Side-chain substitutions in a nanobody against CapF

The target is the capsular polysaccharide assembling protein CapF C-terminal domain-containing protein from Alphaproteobacteria.

Target sequence: MIIKDIKKNFEDDRGIITDIITKERIDYVTIITNKKGAIRGNHYHKETIQYLYVLEGSILVASQFEGKEIEKKILNAGSLLFNEAYERHAIKSMEDSKLLILTRGLRGGKDYESDTYKLASPLIT

Starting nanobody, numbered sequentially along the chain: QVQLVESGGGLVQAGGTLKLSCAASGSMDSFLSMAWYRQAPGKQRELVASIVRKGIKVYADSVKGRFTISKDNAENTLYLRMNSLKPEDTAVYYCKAIIDDESGLNFYWGQGTQVTVSS

Folding the sequences together gives this model.
């Protein structure tokens, strides 16, 4: 998994400006809220490109490439996550959380699930 | 700023071989990931092959056993050797890099190189 703690671009008495992602076409911008303990993912994608930014709270992230060991990390607010294509991944909300999902894919509509391949053995339960 | 320039595309008969190159304008030592993607007309851009952290190589199911990804850090170049080409491999091929630098996490795409496989 690729993780970056995103640094602010500018701060003054009015607040902070932060660029989360640059130089990438984004077709969908989605907000997800999670209650503590919620689990999402346990899958991989072949074509969909997604970036996850933690707006609020914290999440446990697990990932695995086929034939490799499972990696786990806690992400807090301000972290950007990218999982590669064919990278198996799951998240568990460690507290109430709010996530920003940035998606690059084909066509409009709600057909994300057509490129979602569920794992027989979940990474997080 | 990093620039990625693909080359080596062209017209080839089915069963043929091509080698694609992606020249990076800066040192690849700071790259977290480099990949080849492709896009056929009317289709979504899809992974072909990637080199991710720790040198792990990932291949799409459709190209496994036929294509080989490699990189040369001294030449700042990513390669894709494509063997046993099929008409279904016809697409524009794009190089992608993910770079962690002082400005943050940056995502770069090349302009693409056309590969056309005739029957």
């Amino acid at each position: 998994m690729i993780i970056k703690d995103i640094k602010k671009n500018f701060e003054d008495d009015r607040g902070i400006i932060t660029d989360i992602i640059t130089k990438e076409r984004i077709d969908y911008v989605t907000i997800i809220t999670n209650k503590k303990g919620a689990i999402r993912g346990n899958h991989y994608h072949k074509e969909t490109i997604q970036y996850l930014y933690v707006l609020e709270g914290s999440i446990l992230v697990a990932s695995q490439f086929e034939g490799k060991e499972i990696e786990k990390k806690i992400l807090n607010a301000g972290s950007l996550l990218f999982n590669e294509a064919y990278e198996r991944h799951a998240i568990k909300s460690m507290e109430d959380s709010k996530l920003l999902i940035l998606t690059r894919g084909l066509r409009g509509g709600k057909d994300y699930e057509s490129d979602t391949y569920k794992l027989a053995s979940p990474l997080i339960t | 700023q990093v620039q990625l320039v693909e080359s080596g595309g062209g017209l080839v008969q089915a069963g043929g071989t091509l080698k694609l190159s992606c020249a990076a304008s800066g040192s690849m030592d700071s790259f977290l990931s480099m990949a080849w993607y492709r896009q056929a007309p009317g289709k979504q851009r899809e992974l072909v092959a990637s080199i991710v952290r720790k040198g792990i190589k990932v291949y799409a199911d459709s190209v496994k056993g036929r294509f080989t990804i490699s990189k040369d850090n001294a030449e700042n170049t990513l390669y894709l050797r494509m063997n046993s080409l099929k008409p279904e491999d016809t697409a524009v091929y794009y190089c992608k890099a993910i770079i962690d630098d002082e400005s943050g996490l940056n995502f770069y795409w090349g302009q693409g190189t056309q590969v056309t496989v005739s029957s």

All structures and binding effects described here are inferred by computation, not observed in experiments.

Round 1. Is predicted binding to the target preserved in the nanobody's Ile98Trp, Asp100Lys, Tyr108Lys variant? Result: No, it is reduced. All three positions lie in CDR3. Asp100 forms a salt bridge with target Lys4, and Tyr108 hydrogen-bonds to target Lys23, whereas neither new lysine holds a lasting contact. Both put positive charge where the partner is already positive, a plausible cause of the decline. Trp98 keeps target Ile2 but trades target Phe82 for Lys4. The starting nanobody remains the best design so far.

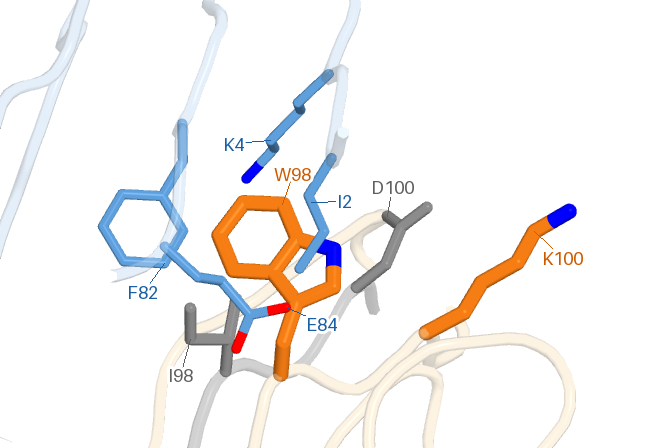
Ile98Trp and Asp100Lys with target Ile2, Lys4, Phe82 and Glu84; in the close-ups, old side chains are gray, new ones orange and target residues blue. These views use one predicted model apiece and draw its polar contacts as dashes; only those that persist from model to model count as bonds in the text.

Round 2. Can Asp29Ala be regarded as beneficial for engagement of the target? Result: No, it is predicted to be inconsequential. This CDR1 position makes no sustained contact as either aspartate or alanine, so removing the charge probably changes little that the target encounters. The substitution is not carried forward.

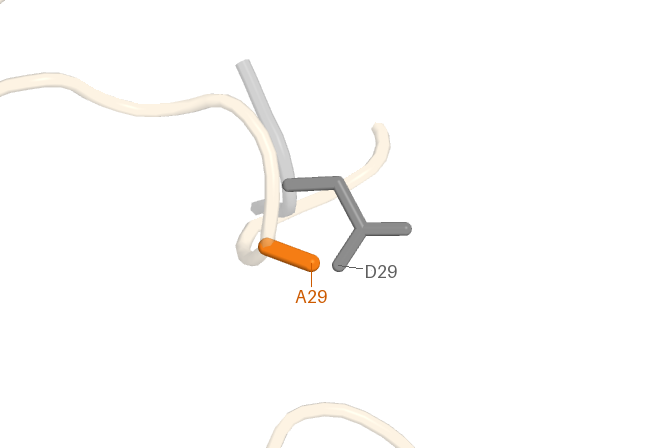
Asp29Ala, with no target residue near enough to be drawn.

Round 3. What verdict would you give Arg53Lys, Ile98Thr and Tyr108Trp together for binding the target? Result: Unfavourable; predicted binding goes down. In CDR2, Lys53 preserves the arginine's salt bridge with target Glu71. The smaller, more polar Thr98 still meets target Ile2 but no longer Phe82, which the nanobody's Phe107 now touches. Trp108 lies against target Lys23 without the hydrogen bond that tyrosine makes. Either CDR3 loss could contribute, and the starting design stays.

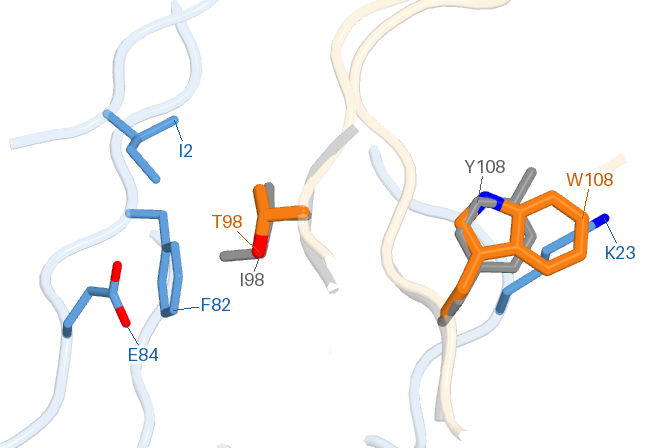
Ile98Thr and Tyr108Trp with target Ile2, Lys23, Phe82 and Glu84.

Round 4. Does the model preserve binding in the Asn106Val, Phe107Tyr variant? Result: No, modelled binding is reduced. Valine has no polar group to replace the hydrogen bond from Asn106 to target Thr22. Tyr107 sits against target Ile21 and Tyr51 as phenylalanine does, with no new bond to show for its hydroxyl, and framework Trp109 loses target Ile49. The cost cannot be assigned to one of these CDR3 neighbours, and both substitutions are dropped.

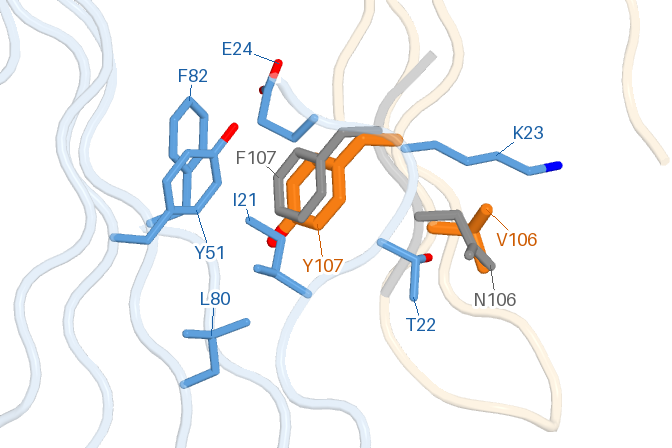
Phe107Tyr and Asn106Val with target residues including Ile21, Thr22, Glu24 and Tyr51.

Round 5. Can Ser33Leu be regarded as beneficial for engaging the target? Result: Yes, it is predicted to be beneficial. In CDR1, Ser33 hydrogen-bonds to target Glu84, while the longer, nonpolar leucine rests against both Glu84 and target Ile2. The glutamate finds a new hydrogen-bond partner in framework Tyr37 and also meets the nanobody's Leu47 and Ser50. Val52 loses target Glu84, and Trp109 loses target Ile49. The likely advantage is added hydrophobic contact without leaving the carboxylate unpaired. This variant becomes the best design so far.

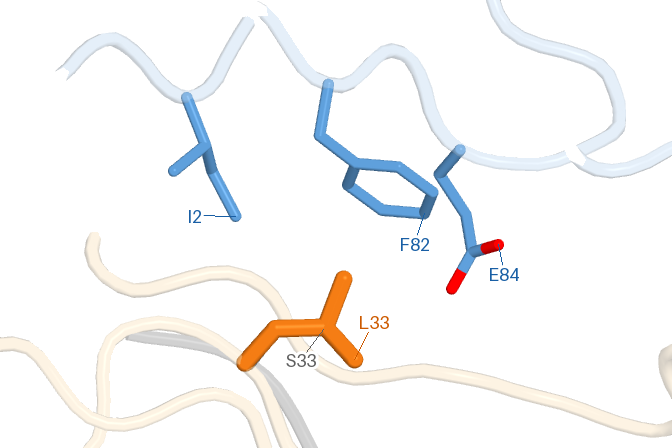
Ser33Leu with target Ile2, Phe82 and Glu84.

Round 6. What is your verdict on Leu32Met for binding the target? Result: Neutral; computed binding is flat. Leucine and methionine at this CDR1 position both lean on target Ile2. They are nonpolar and similar in size, which probably lets either do the job. Leu32 stays.

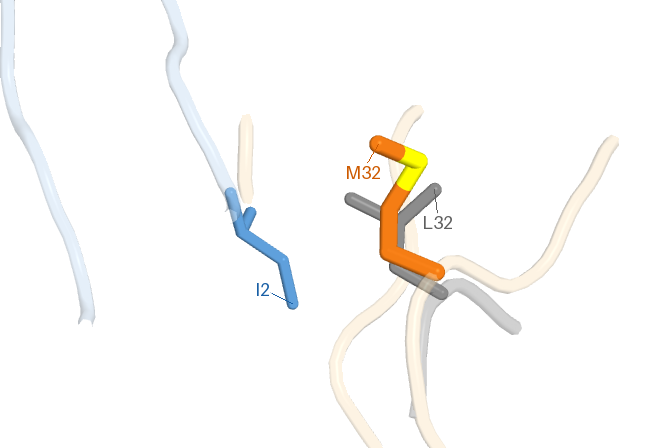
Leu32Met with target Ile2.

Round 7. Is predicted binding preserved in the Ala35Met, Asp100Ser, Leu105Asn variant? Result: No, it is greatly reduced. Ser100 gives up the salt bridge and only grazes target Lys4, while polar Asn105 keeps Lys4 but loses leucine's hydrophobic contact with target Ile2. Met35, in CDR1, merely brushes target Phe82 and Glu84, yet the nanobody's Tyr37, Leu47 and Ser50 all lose their hold on that glutamate, perhaps through crowding. New bonds from the nanobody's Lys96 to target Glu24 and Tyr51 do not appear to compensate. None of the three is kept.

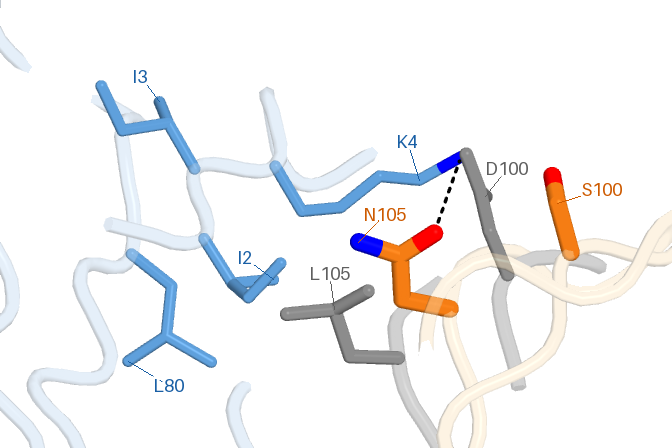
Leu105Asn and Asp100Ser with target Ile2, Ile3, Lys4 and Leu80.

Round 8. Can Ile56Thr with Ser103Ile be regarded as beneficial for engagement of the target? Result: No, the pair is predicted to be detrimental. Ile56 in CDR2 covers target Phe65 and Lys68, but threonine keeps only a faint touch on Lys68, and nearby Val52 also comes away from Phe65. CDR3 position 103 has no stable contact before or after. Lost nonpolar cover on target Phe65 is therefore the likelier explanation, though it is not tested alone. The Ser33Leu variant remains the best design so far.

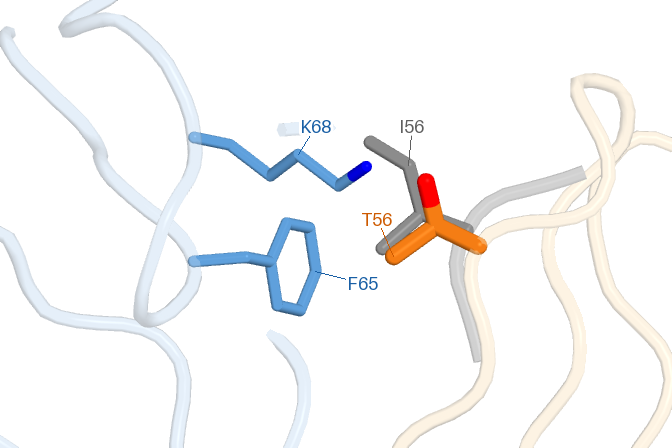
Ile56Thr with target Phe65 and Lys68.

Round 9. What verdict would you give Asp29Ala with Asp101Gly for binding the target? Result: Neutral; predicted binding is flat. Position 29 again stays clear of the target. In CDR3, Asp101 only skims target Lys4, whereas Gly101 hydrogen-bonds to it through the backbone, and the nanobody's Ser103 gains a main-chain bond with target Lys7. Glycine's flexibility may allow this fit, but the extra bonds bring no clear gain. The pair is set aside.

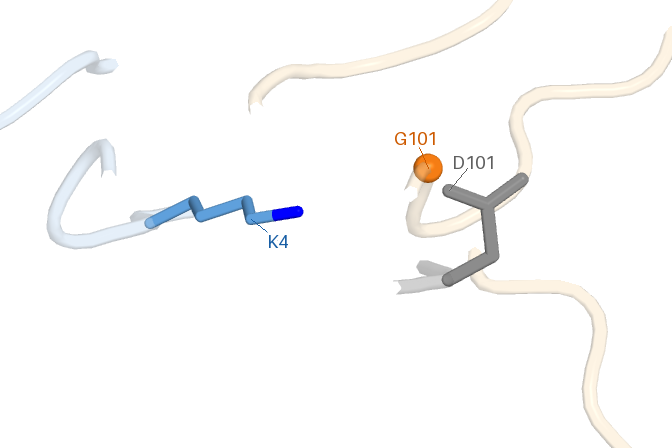
Asp101Gly with target Lys4.

Round 10. Is binding expected to be preserved in the Ser50Phe, Tyr108Lys variant? Result: No, it is expected to be reduced. Phe50 in CDR2 keeps serine's contact with target Glu84 and adds target Phe65, but Leu47 loses the former and Val52 the latter, so the ring may simply displace its neighbours. Lys108 again gives up tyrosine's contact with target Lys23, possibly through repulsion. Although the nanobody's Lys96 gains a salt bridge with target Glu84, neither substitution is carried forward.

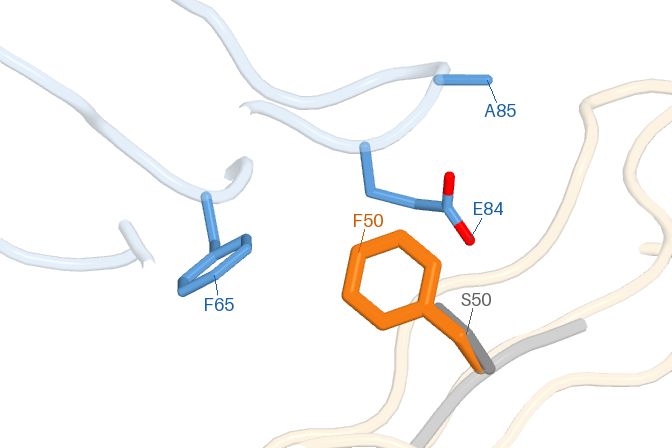
Ser50Phe with target Phe65, Glu84 and Ala85.

Round 11. Can Leu33Tyr, Val58Thr and Phe107Lys together be regarded as beneficial for engaging the target? Result: No, they are predicted to be strongly detrimental. Tyr33 adds target Phe82 to leucine's contacts, but the hydrogen bond from Tyr37 to target Glu84 disappears. Thr58 in CDR2 retains target Tyr86 and loses Phe65. Lys107 touches target Ile21, Glu24 and Tyr51, as phenylalanine does, though a flexible charged chain probably fits the isoleucine and tyrosine less well than a ring. With three regions altered, the cause stays uncertain, and all three substitutions are dropped.

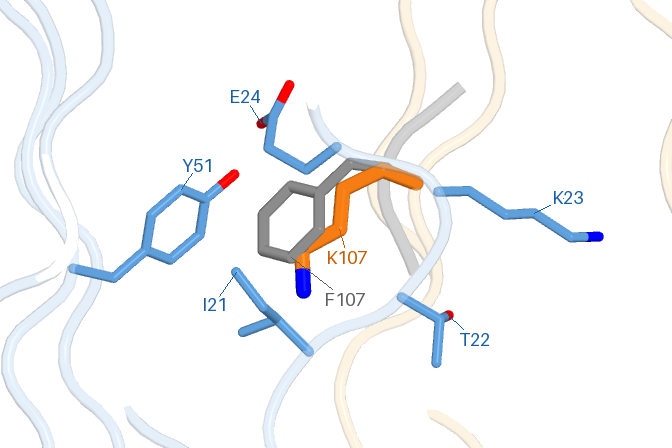
Phe107Lys with target residues including Ile21, Glu24 and Tyr51.

Round 12. What verdict does Val52Phe earn for binding the target? Result: Neutral; modelled binding is flat. The larger CDR2 side chain keeps target Phe65 and reaches target Ile2. Meanwhile Leu33, Leu47 and Ile56 lose target Glu84, Tyr86 and Lys68, respectively. The gain and losses may roughly cancel, and Val52 stays.

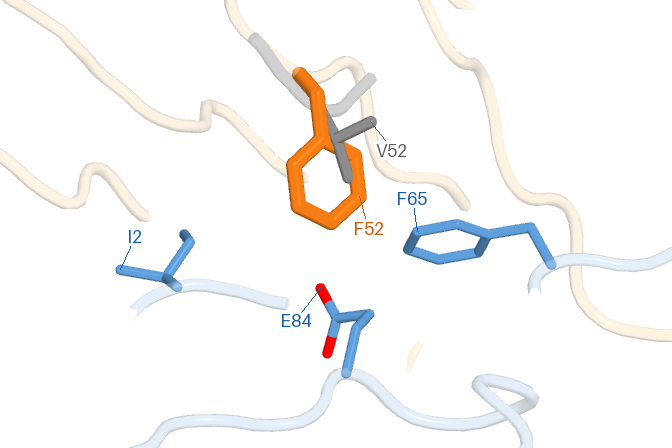
Val52Phe with target Ile2, Phe65 and Glu84.

Round 13. Is predicted binding preserved in the Asp100Asn, Ser103Ile, Gly104Arg variant? Result: It is preserved and improved. Gly104 scarcely reaches target Lys4, but arginine extends to form a salt bridge with target Asp19 and a hydrogen bond with target Asn9. Ile103, which has no stable contact in round 8, now lies against target Lys7 and pairs with its backbone. Asn100 replaces the salt bridge to target Lys4 with a hydrogen bond, and the backbone of Asp101 bonds to that lysine too. Tyr108 loses target Lys23. The broader reach of CDR3 probably explains the gain, though no substitution can be credited alone. All three join Leu33 in the best design so far.

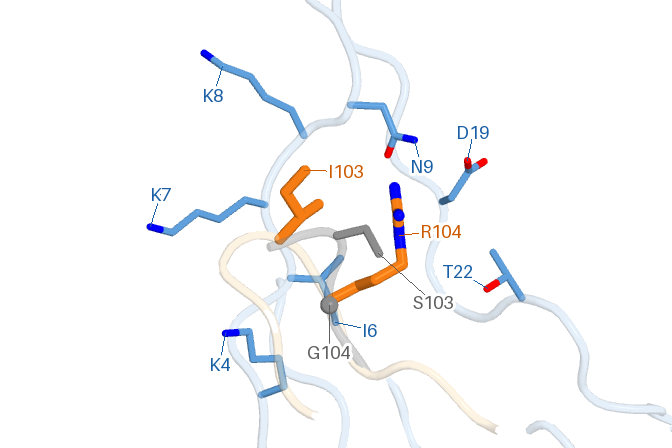
Gly104Arg and Ser103Ile with target residues including Lys4, Lys7, Asn9 and Asp19.

Round 14. Can Asp101Gly with Asn106Leu be regarded as beneficial for engagement of the target? Result: Yes, the pair is predicted to be beneficial. Gly101 keeps the backbone bond to target Lys4. Asn106 by now only brushes target Thr22, so little is given up when leucine makes no lasting contact. Ile103 gains target Asn9 and Phe107 gains target Glu24, while Tyr37 loses target Ile49 and Ser50 loses target Glu84. The substituted residues' own contacts do not explain the improvement, which may come from how the loop settles. Both are carried into the best design so far.

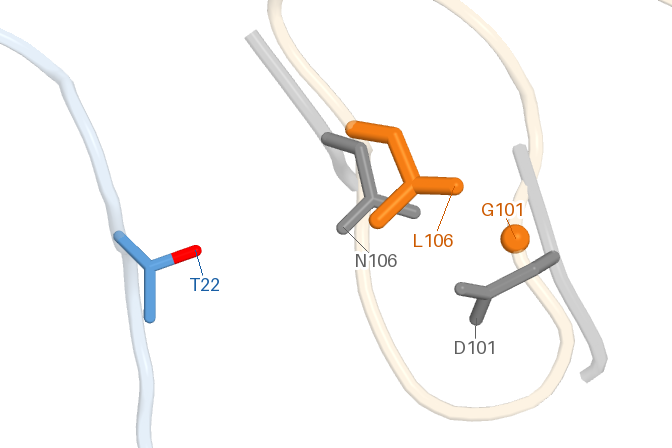
Asp101Gly and Asn106Leu with target Thr22.

Round 15. What verdict would you give Ile56Tyr, Ile103Trp and Phe107Lys for binding the target? Result: Very unfavourable; computed binding goes down sharply. Tyr56 keeps target Phe65 and Lys68 and adds a hydrogen bond to target Glu69. Bulky Trp103 still touches target Lys7 but loses the backbone pairing and target Asn9. Lys107 bonds to the backbone of target Thr22 but leaves Ile21. Arg104 also loses target Asn9 and Asp19, and Trp109 its bond to target Glu24, suggesting a wider disturbance of CDR3. The round 14 design stands.

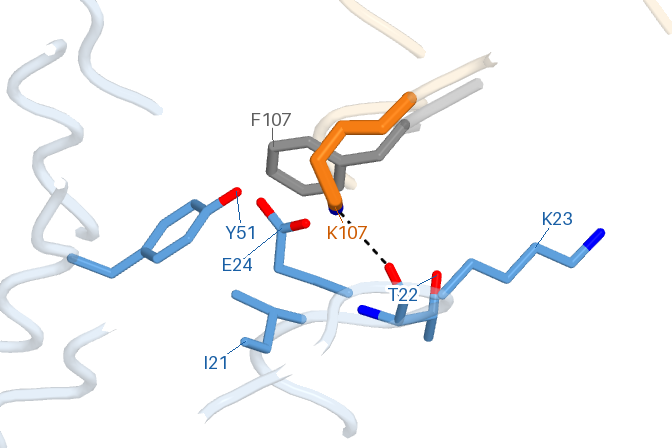
Phe107Lys with target residues including Ile21, Thr22, Glu24 and Tyr51.

Round 16. Is predicted binding preserved in the Leu33Phe, Phe107Asp variant? Result: No, it is greatly reduced. Asp107 hydrogen-bonds to target Tyr51, but it abandons target Ile21 and puts negative charge beside target Glu24. Phe33, like tyrosine earlier, adds target Phe82 while Tyr37 loses its bond to target Glu84, which now bonds to Ser50. Val58 loses target Tyr86, and Ile98 loses target Ile2. Repulsion at 107 and crowding at 33 are both plausible causes, and neither substitution is kept.

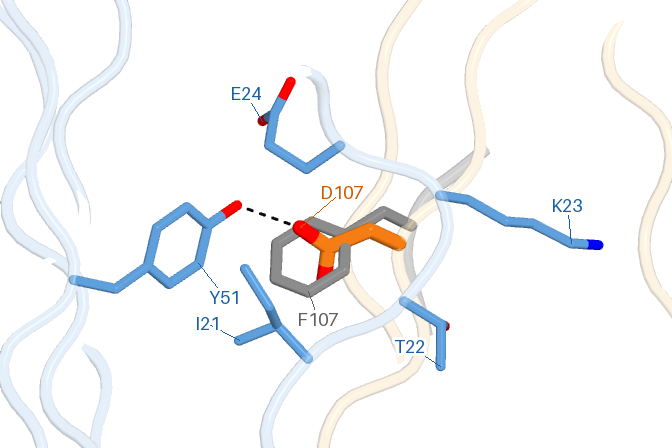
Phe107Asp with target residues including Ile21, Glu24 and Tyr51.

The best design overall comes from round 14 and carries Ser33Leu, Asp100Asn, Asp101Gly, Ser103Ile, Gly104Arg and Asn106Leu. It is predicted to bind far better than the starting nanobody, and its interface is modelled with confidence.

Final nanobody: QVQLVESGGGLVQAGGTLKLSCAASGSMDSFLLMAWYRQAPGKQRELVASIVRKGIKVYADSVKGRFTISKDNAENTLYLRMNSLKPEDTAVYYCKAIINGEIRLLFYWGQGTQVTVSS

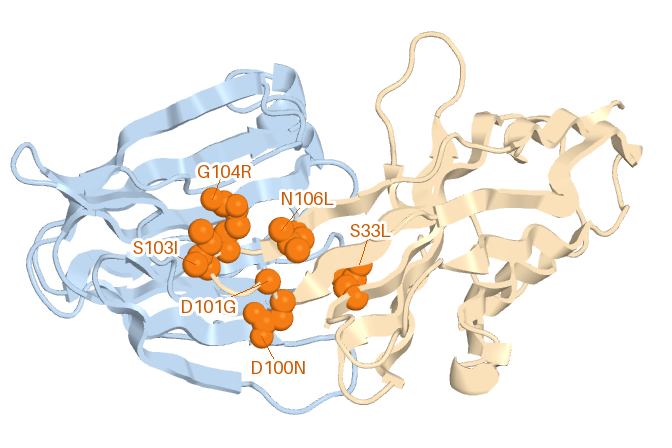
The whole final complex, with the target pale blue, the nanobody pale orange and side chains that differ from the start shown as orange spheres.

What does this target want from a binder? The predictions favour nonpolar cover on two patches. The nanobody's Leu32, Leu33, Ile98 and Leu105 gather around target Ile2, while its Leu47, Val52, Ile56 and Val58 cover target Phe65 and Tyr86. Leucine at 33, with Tyr37 bonding to target Glu84, is the only gain traced to a single substitution. Around these patches, salt bridges join the nanobody's Lys54, Asp61 and Lys64 to target Glu71, Lys46 and Glu66, respectively.

In CDR3, the predictions favour a hydrogen-bonding side chain such as Asn100 at target Lys4, backbone bonds from Gly101 and Ile103 to target Lys4 and Lys7, and a long, positive Arg104 reaching target Asp19 and Asn9. They also favour keeping Phe107 against target Ile21 and Tyr51, with Trp109 bonding to target Glu24.

Judging from combined substitutions, the predictions argue against charge at 107, lysine at 100 or 108, small polar residues at 56, 58, 98 or 105, and extra bulk at 33, 35, 50 or 103. The substitutions tried at 29, 32 and 52 make little predicted difference, and a new contact seems to offer little when it displaces existing ones.